The starting design is a 68-residue helical minibinder, and its target is a response regulator transcription factor from the Bacteroidota/Chlorobiota group, possibly a single domain of it. Proteins of this family typically relay signals to genes when they are phosphorylated.

Target sequence: MKILLAEDDALTTQSLTYFLKAKNYEILHAKDGEAALRFLKTDVFDLIITDLNMPKIGGMELIHIIRNDLGLETPVIVLTASGIEQTELDAFAMGASEFISKPFSPSVLNTRIQRLVPIS
Starting binder sequence: SAEEVRREIEELIEEAEEMGLESIYRGAARNFESMLRRPRVSSNEEALRAWLENVRRRAERALRRLAQ

Predicted starting complex, target first:
């Protein structure tokens, strides 16, 4: 399984990369939405994990581009520090597949991953 | 009502499947299942309608690409 991780926070990136690699997932890390888009134009991913607050291109705009400009239906998990109900509603309306609030349990994240990308 | 919109969503997913829009159909079904697990989302008519319109737009675009 190949995962794109769009996250600008170094500690979150380090923690997630360690955990996901321990599950034998392949991870490409994009430090912002612009880097994420460059990867999406050249590589194929099974899953996208994105924060909403990122430099240059934010996560909500990234989802819009994925669904409408790139025409990709790849599952998208949103990670966010926000507890605002409207943010969750907007993310799903734009085409997110899951929404997880920070702080989060790595085991909860893996459960959501397995639900979205079942091993056949 | 939110229930009416949920029924419209189910109909769209079936239509997309019948039209052979496989990636859109599977993606929409997956995402709808996630939304149903969240009462705050699945009971909100405005959110469901916004989602439905976005899926319709993607389906229409896919059909236009096939027709060239």

Everything here, from the structures to the effects on binding, comes from computer prediction; nothing was measured.

In the modelled complex, the binder's helix 2 lies along the target's E73 and its 95–98 stretch. There N31 hydrogen-bonds to S97 and to the backbone of G95, S34 reaches E98 and the backbone of S97, and M35 packs on F92. In the loop that follows, R38 forms salt bridges with the target's E88 and E98. Helix 3 adds R40 and V41 against the target's helix at 85–92. Helix 4 adds W51 on A93, N54 on the backbone of A93, R58 paired with E73, and R61 on N68. The starting design is the first running best, and a variant replaces it only if it is predicted to bind better.

Would the mutations N to M at position 31 and R to I at position 38 leave the binder binding the target any differently from the running best? Yes, much more weakly, by prediction. N31 gives up its hydrogen bonds to the target's S97 and G95 backbone, and R38 its salt bridges with E88 and E98. The model finds no dependable pose for the variant, so there are no new contacts to read. Isoleucine cannot pair with acidic residues, which probably hurts, but the two changes are not separated. The running best stays.

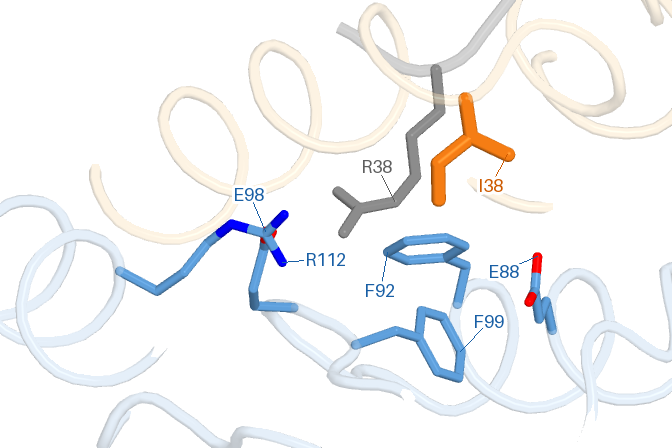
Close-up of R to I at position 38, with the target's E88, F92, E98, F99 and R112. Each close-up shows one of several predicted models, with close polar atoms joined by dashes; the discussion ignores those that don't recur across predictions.

What's the binding verdict on N to T at position 31 together with M to Y at position 35? Unfavorable: much weaker predicted binding. Both residues are on helix 2, N31 hydrogen-bonded to the target's S97 and M35 packed on F92. Again the prediction settles on no reliable placement. Threonine is shorter than asparagine and tyrosine bulkier than methionine, so either could be a poor fit. This variant is dropped.

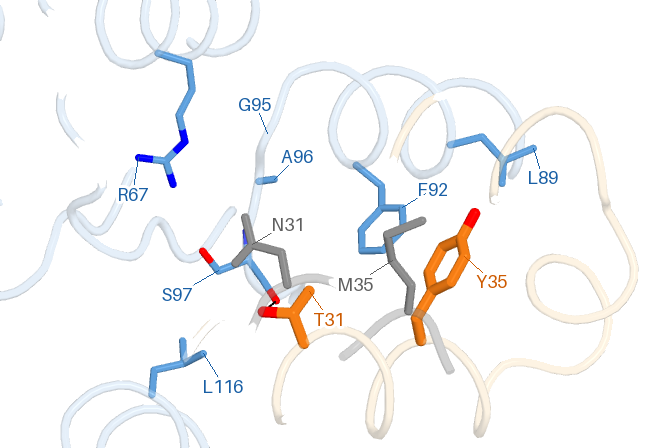
Close-up of N to T at position 31 and M to Y at position 35, with the target's R67, L89, F92, G95, A96, S97 and L116.

Can you please tell me, is the variant with I to V at position 24 and N to E at position 31 better, worse, or the same as the running best for binding the target? Better, according to the model. V24 still packs on the target's E73. E31 swaps the asparagine's hydrogen bonds for a salt bridge with R67 and packs on G95 and S97, though it sits near the like-charged E73. The new charge pairing is a plausible source of the gain. Both mutations carry forward.

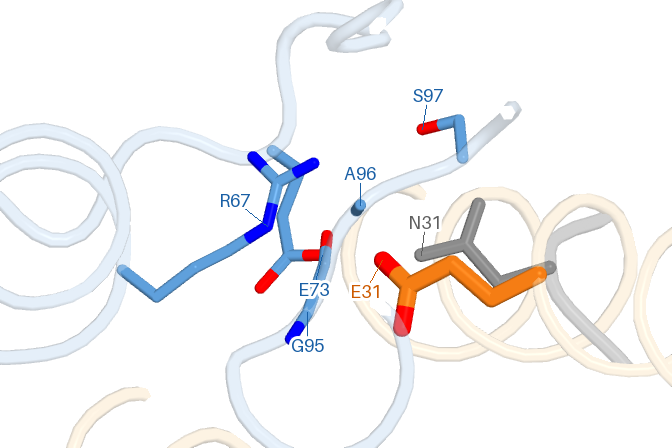
Close-up of N to E at position 31, with the target's R67, E73, G95, A96 and S97.

Would you expect R to F at position 40 plus R to T at position 61 to destabilise the binder–target complex? No, its stability likely stays about the same. On helix 3, R40 packs on the target's E85, while F40 spreads over E85, E88 and L89. On helix 4, T61 loses the hydrogen bond to N68's backbone, while the binder's R65 gains one to D69's backbone. Added aromatic packing may offset the lost polar contact. The running best is unchanged.

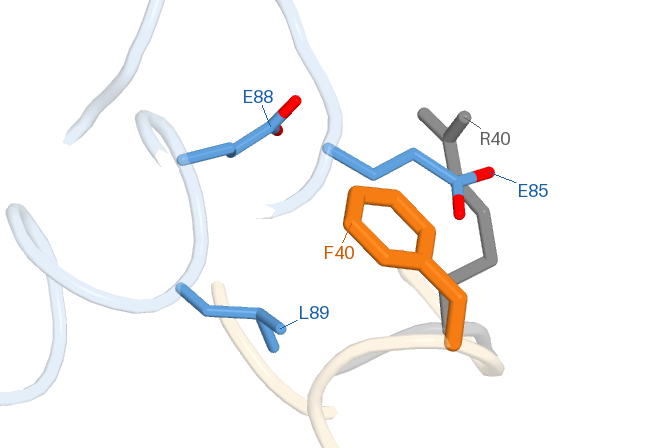
Close-up of R to F at position 40, with the target's E85, E88 and L89.

Would A to L at position 16 and S to T at position 34 leave the binder binding the target any differently from the running best? Yes, more strongly, the prediction says. Position 16, on helix 1, has no steady target contact before or after. On helix 2, T34 keeps S34's packing on F92 and hydrogen bond to S97's backbone; it trades the hydrogen bond to E98 for packing on it. Threonine's extra methyl group may help, but L16's share is unknown. Both mutations join the running best.

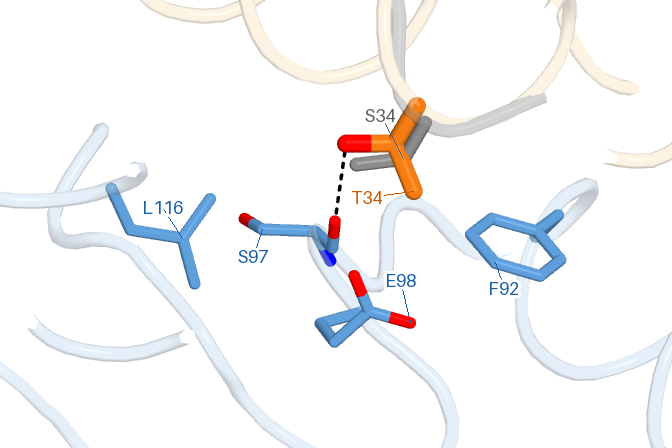
Close-up of S to T at position 34, with the target's F92, S97, E98 and L116.

What's the binding verdict on A to K at position 29 with W to F at position 51? Unfavorable: much weaker binding is predicted. Position 29, on helix 2, has no steady contact either way. On helix 4, W51 packs on the target's A93, whereas F51 only grazes A93 and F92. The thinner packing is a likely cost, though K29 cannot be cleared. The pair is rejected.

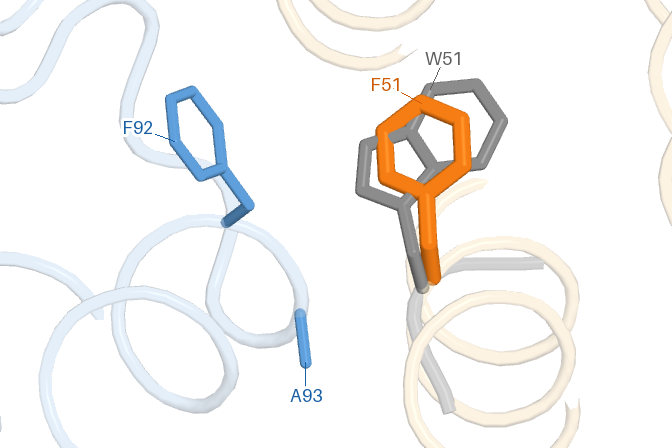
Close-up of W to F at position 51, with the target's F92 and A93.

Can you please tell me, is the variant with R to K at position 40 and R to E at position 58 better, worse, or the same as the running best for binding the target? Much worse, as modelled. R40 now bridges to the target's E85 and E88, and R58, on helix 4, to E73 while packing on R67. With the changes, the pose is too uncertain to read. A glutamate at 58 would put like charge near E73, which probably hurts. Neither mutation is kept.

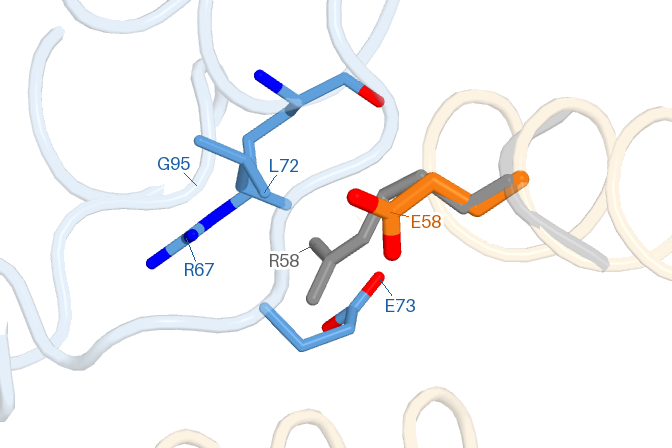
R to E at position 58, laid onto the earlier design's pose, with the target's R67, L72, E73 and G95.

Would you expect A to E at position 29 and L to I at position 63 to destabilise the binder–target complex? No, complex stability likely stays about the same. Neither position, on helix 2 or helix 4, has a steady target contact with the old residue or the new, which fits the flat result. The running best stands.

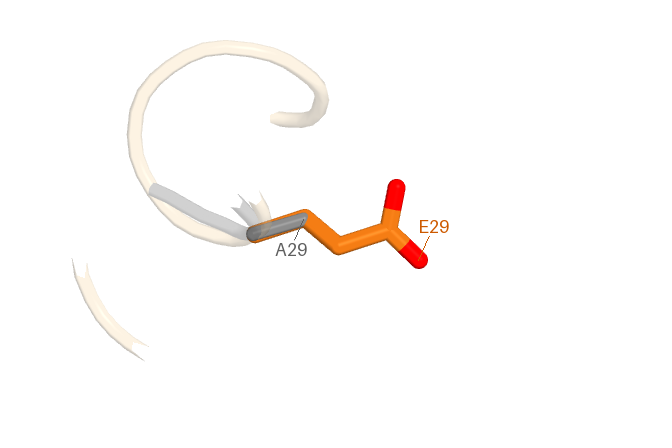
Close-up of A to E at position 29, where no target residue is close enough to be drawn.

Would E to D at position 31 and R to H at position 58 leave the binder binding the target any differently from the running best? Yes, far more weakly, the model suggests. E31 bridges to the target's R67, and R58 to E73; for the variant, no trustworthy pose emerges. Histidine is shorter than arginine and often uncharged, so it may hold E73 poorly. Whether D31 also hurts cannot be told from this pair.

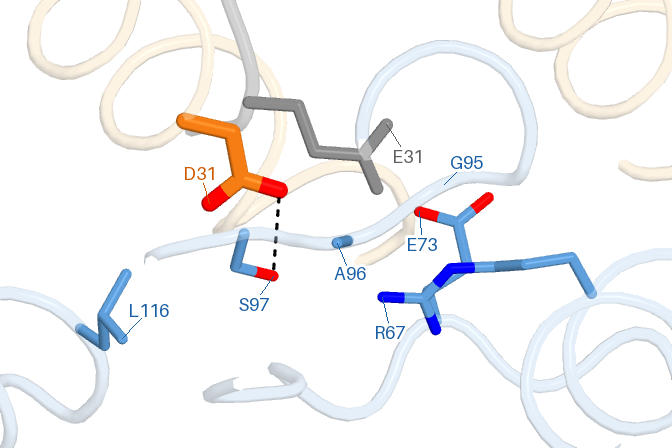
Close-up of E to D at position 31, with the target's R67, E73, G95, A96, S97 and L116.

What's the binding verdict on R to Q at position 30 and N to D at position 54? Unfavorable: much weaker predicted binding. On helix 2, R30 hydrogen-bonds to the backbone of the target's E73 and packs on P75 and L116. On helix 4, N54 hydrogen-bonds to M94's backbone. The model cannot place the variant with confidence. Glutamine is shorter than arginine and may reach less well, but D54 could equally be at fault. The old pair remains.

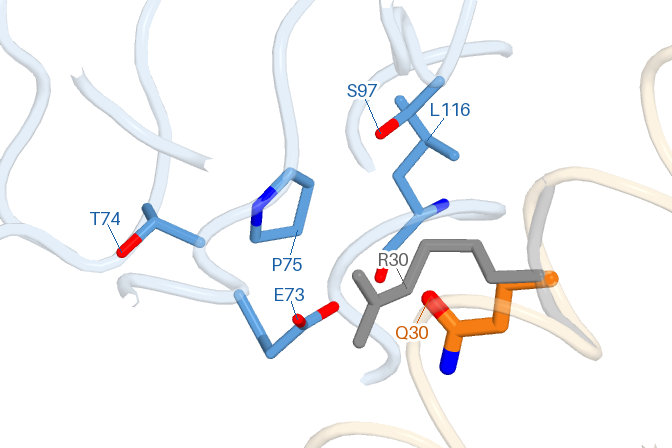
R to Q at position 30, laid onto the earlier design's pose, with the target's E73, T74, P75, S97 and L116.

Can you please tell me, is the variant with E to K at position 17 and E to D at position 31 better, worse, or the same as the running best for binding the target? Better, by prediction. Position 17, on helix 1, has no steady target contact before or after. D31 gives up the salt bridge with R67 but hydrogen-bonds to S97, and the binder's R30 gains a hydrogen bond to S97 too. The shorter acid also escapes the like charge of E73, a possible benefit. Both mutations are adopted, so D31 itself is tolerated here, which throws more suspicion on H58 in the earlier pairing.

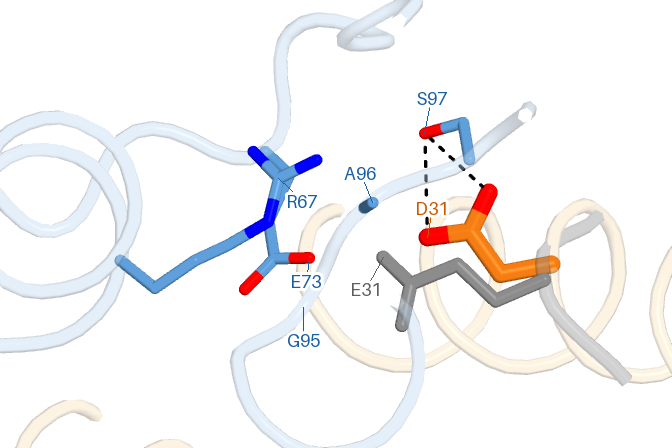
Close-up of E to D at position 31, with the target's R67, E73, G95, A96 and S97.

Would you expect N to M at position 54 and R to I at position 58 to destabilise the binder–target complex? Yes, the complex is likely strongly destabilised. N54's hydrogen bond to the target's M94 backbone and R58's salt bridge with E73 are both at stake, and no convincing pose is predicted. Neither methionine nor isoleucine can replace those polar links, a probable cause. The variant goes no further.

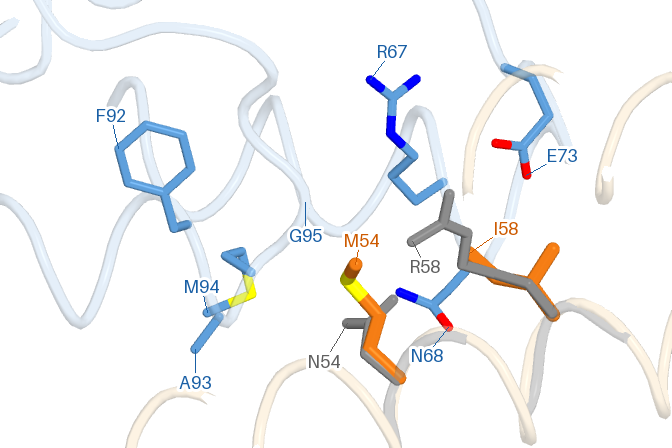
N to M at position 54 and R to I at position 58, laid onto the earlier design's pose, with the target's R67, N68, E73, F92, A93, M94 and G95.

Would S to E at position 23 and M to I at position 35 leave the binder binding the target any differently from the running best? No, essentially no differently, as computed. On helix 2, residue 23 only brushes the target's E73 either way, and I35 packs on F92 just as M35 does. One oily side chain seems able to stand in for the other. The running best keeps S23 and M35.

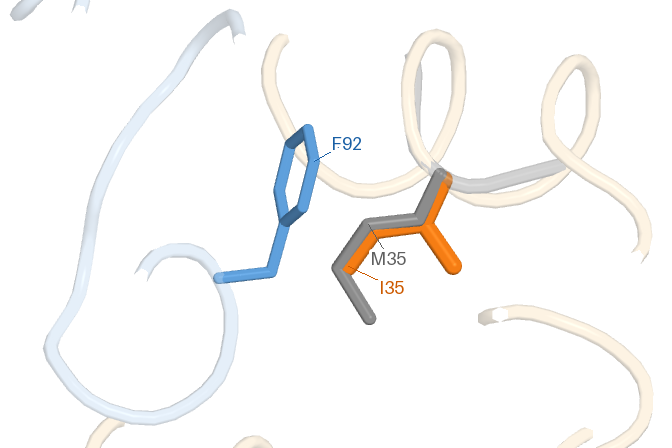
Close-up of M to I at position 35, with the target's F92.

What's the binding verdict on V to F at position 41 and R to F at position 61? Unfavorable: much weaker binding is expected. On helix 3, F41 still packs on the target's L89 and F92 but loses E88, and the neighbouring N44 loses its packing on L89. F61 drops the hydrogen bond to N68's backbone and packs on G71. Phenylalanine may be too bulky at 41, though F61 could share the blame. Neither is retained.

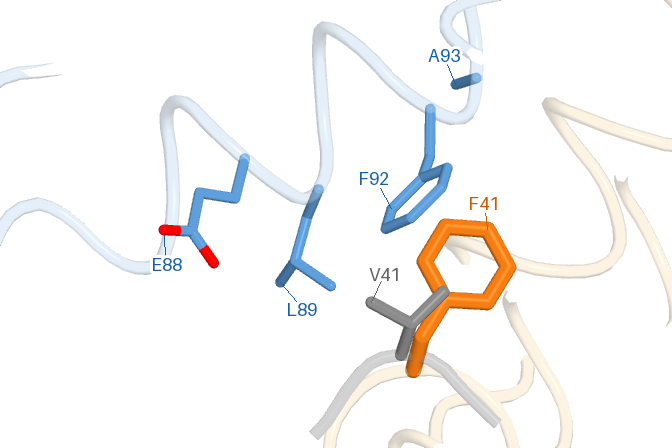
Close-up of V to F at position 41, with the target's E88, L89, F92 and A93.

Can you please tell me, is the variant with D to S at position 31 and R to H at position 38 better, worse, or the same as the running best for binding the target? Much worse, in the model. S31 trades its contact with the target's S97 for a hydrogen bond to A96's backbone. H38 packs on F92 and F99 and hydrogen-bonds to E98, but R38's salt bridges with E88 and E98 are gone. Losing that charge pairing is a likely cost, alongside whatever S31 contributes.

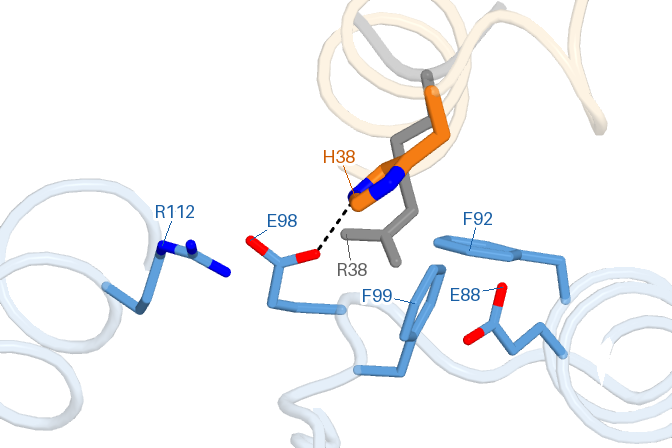
Close-up of R to H at position 38, with the target's E88, F92, E98, F99 and R112.

Would you expect W to Y at position 51 and R to Q at position 65 to destabilise the binder–target complex? No, stability likely stays about the same. Both residues are on helix 4. Y51 still packs on the target's A93, which may be why it is tolerated where F51, in its own pairing, is not. R65 only skims G71, and Q65 has no steady contact. The running best holds.

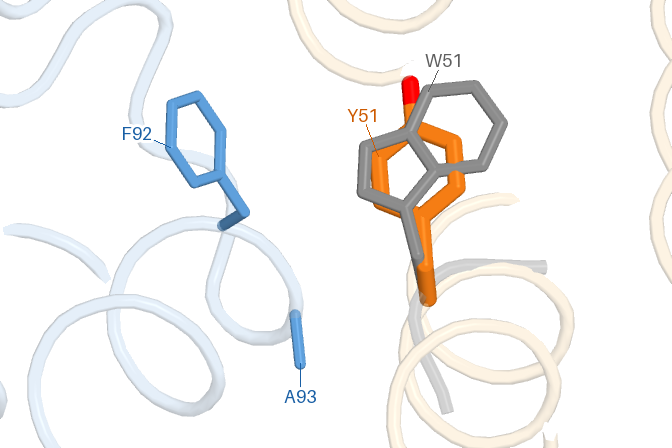
Close-up of W to Y at position 51, with the target's F92 and A93.

Would V to I at position 24 and R to L at position 65 leave the binder binding the target any differently from the running best? No, essentially no differently, the prediction says. I24, the starting residue restored, packs on the target's E73 a little more than V24 does, while L65 loses R65's faint touch on G71. Such marginal contacts probably carry little weight. V24 and R65 stay.

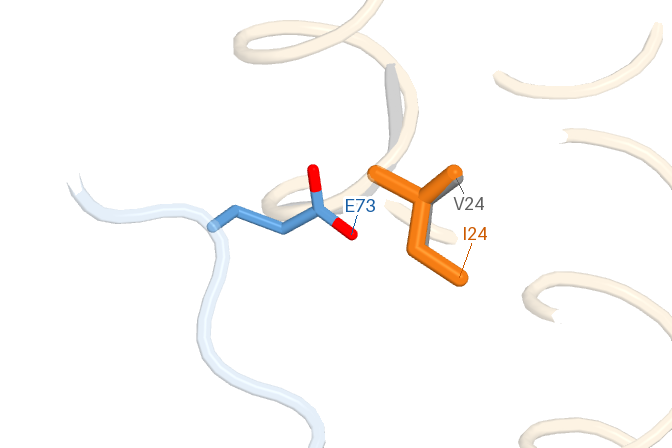
Close-up of V to I at position 24, with the target's E73.

What's the binding verdict on V to R at position 24 and R to K at position 40? Unfavorable: much weaker predicted binding. V24 lightly touches the target's E73, and R40 bridges to E85 and E88. The variant's pose is left unresolved. Both new residues are positive and near acidic ones, so charge alone does not explain the loss. The running best is untouched.

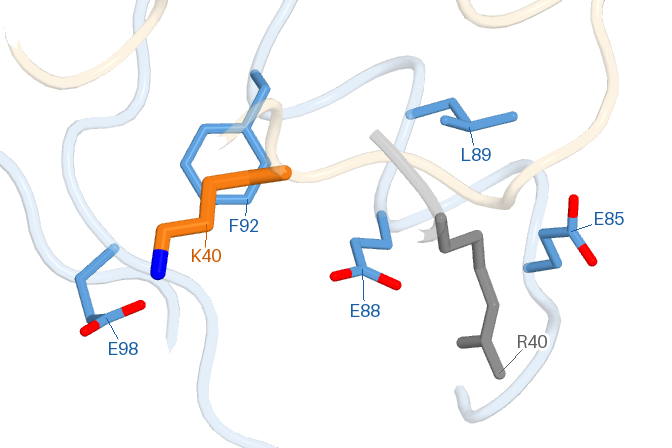
R to K at position 40, laid onto the earlier design's pose, with the target's E85, E88, L89, F92 and E98.

Can you please tell me, is the variant with G to N at position 27 and R to K at position 65 better, worse, or the same as the running best for binding the target? Much worse, by prediction, despite new contacts. On helix 2, N27 gains hydrogen bonds to the target's E73 and its backbone. Yet R30 loses its own bond to E73's backbone, and T34 its bond to S97's backbone. A side chain larger than glycine's may disturb the helix's fit. K65 barely touches L70.

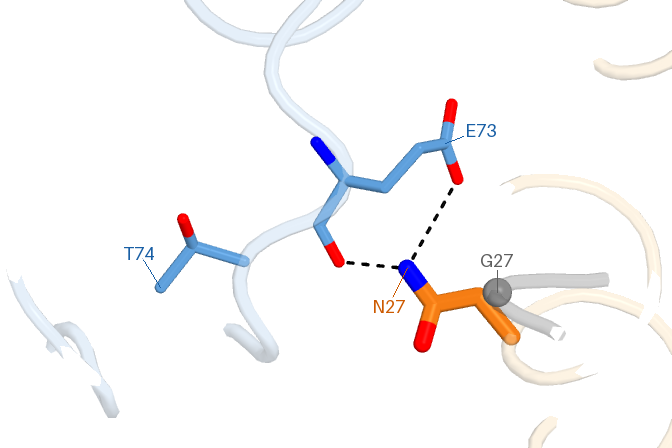
Close-up of G to N at position 27, with the target's E73 and T74.

The overall best is therefore the running best left by the E17K and D31 variant. It carries L16, K17, V24, D31 and T34, and is predicted to bind far better than the starting design.

Final binder sequence: SAEEVRREIEELIEELKEMGLESVYRGAARDFETMLRRPRVSSNEEALRAWLENVRRRAERALRRLAQ

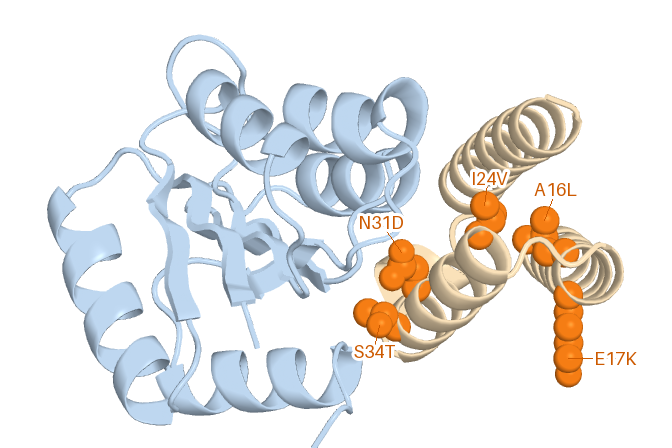
The whole final complex, target pale blue and binder pale orange, with the side chains that differ from the start as orange spheres.

What, then, does this target want from a binder? The predictions favor a helix 2 that stays close to E73 and S97, with a small acid at 31, threonine at 34, an oily residue such as methionine or isoleucine at 35 to cover F92, and glycine kept at 27. They favor arginine at 38, facing the target's E88 and E98; isoleucine and histidine there both come with large losses. Arginine also looks best at 58, beside E73, since glutamate, histidine and isoleucine all accompany large losses. R30 and N54 are best left alone, though their changes were never tested singly. At 51, a tryptophan or tyrosine that packs on A93 is favored over phenylalanine, and at 41 valine looks safer than phenylalanine. Position 40 is less clear: phenylalanine is tolerated, while lysine appears only in failing pairs. Positions 24 and 65 tolerate modest changes, but arginine at 24 is a risk. Above all, avoid removing charge opposite the target's acidic residues or adding bulk where helix 2 sits close. Because the mutations came in pairs, most of these lessons are leanings, not proofs.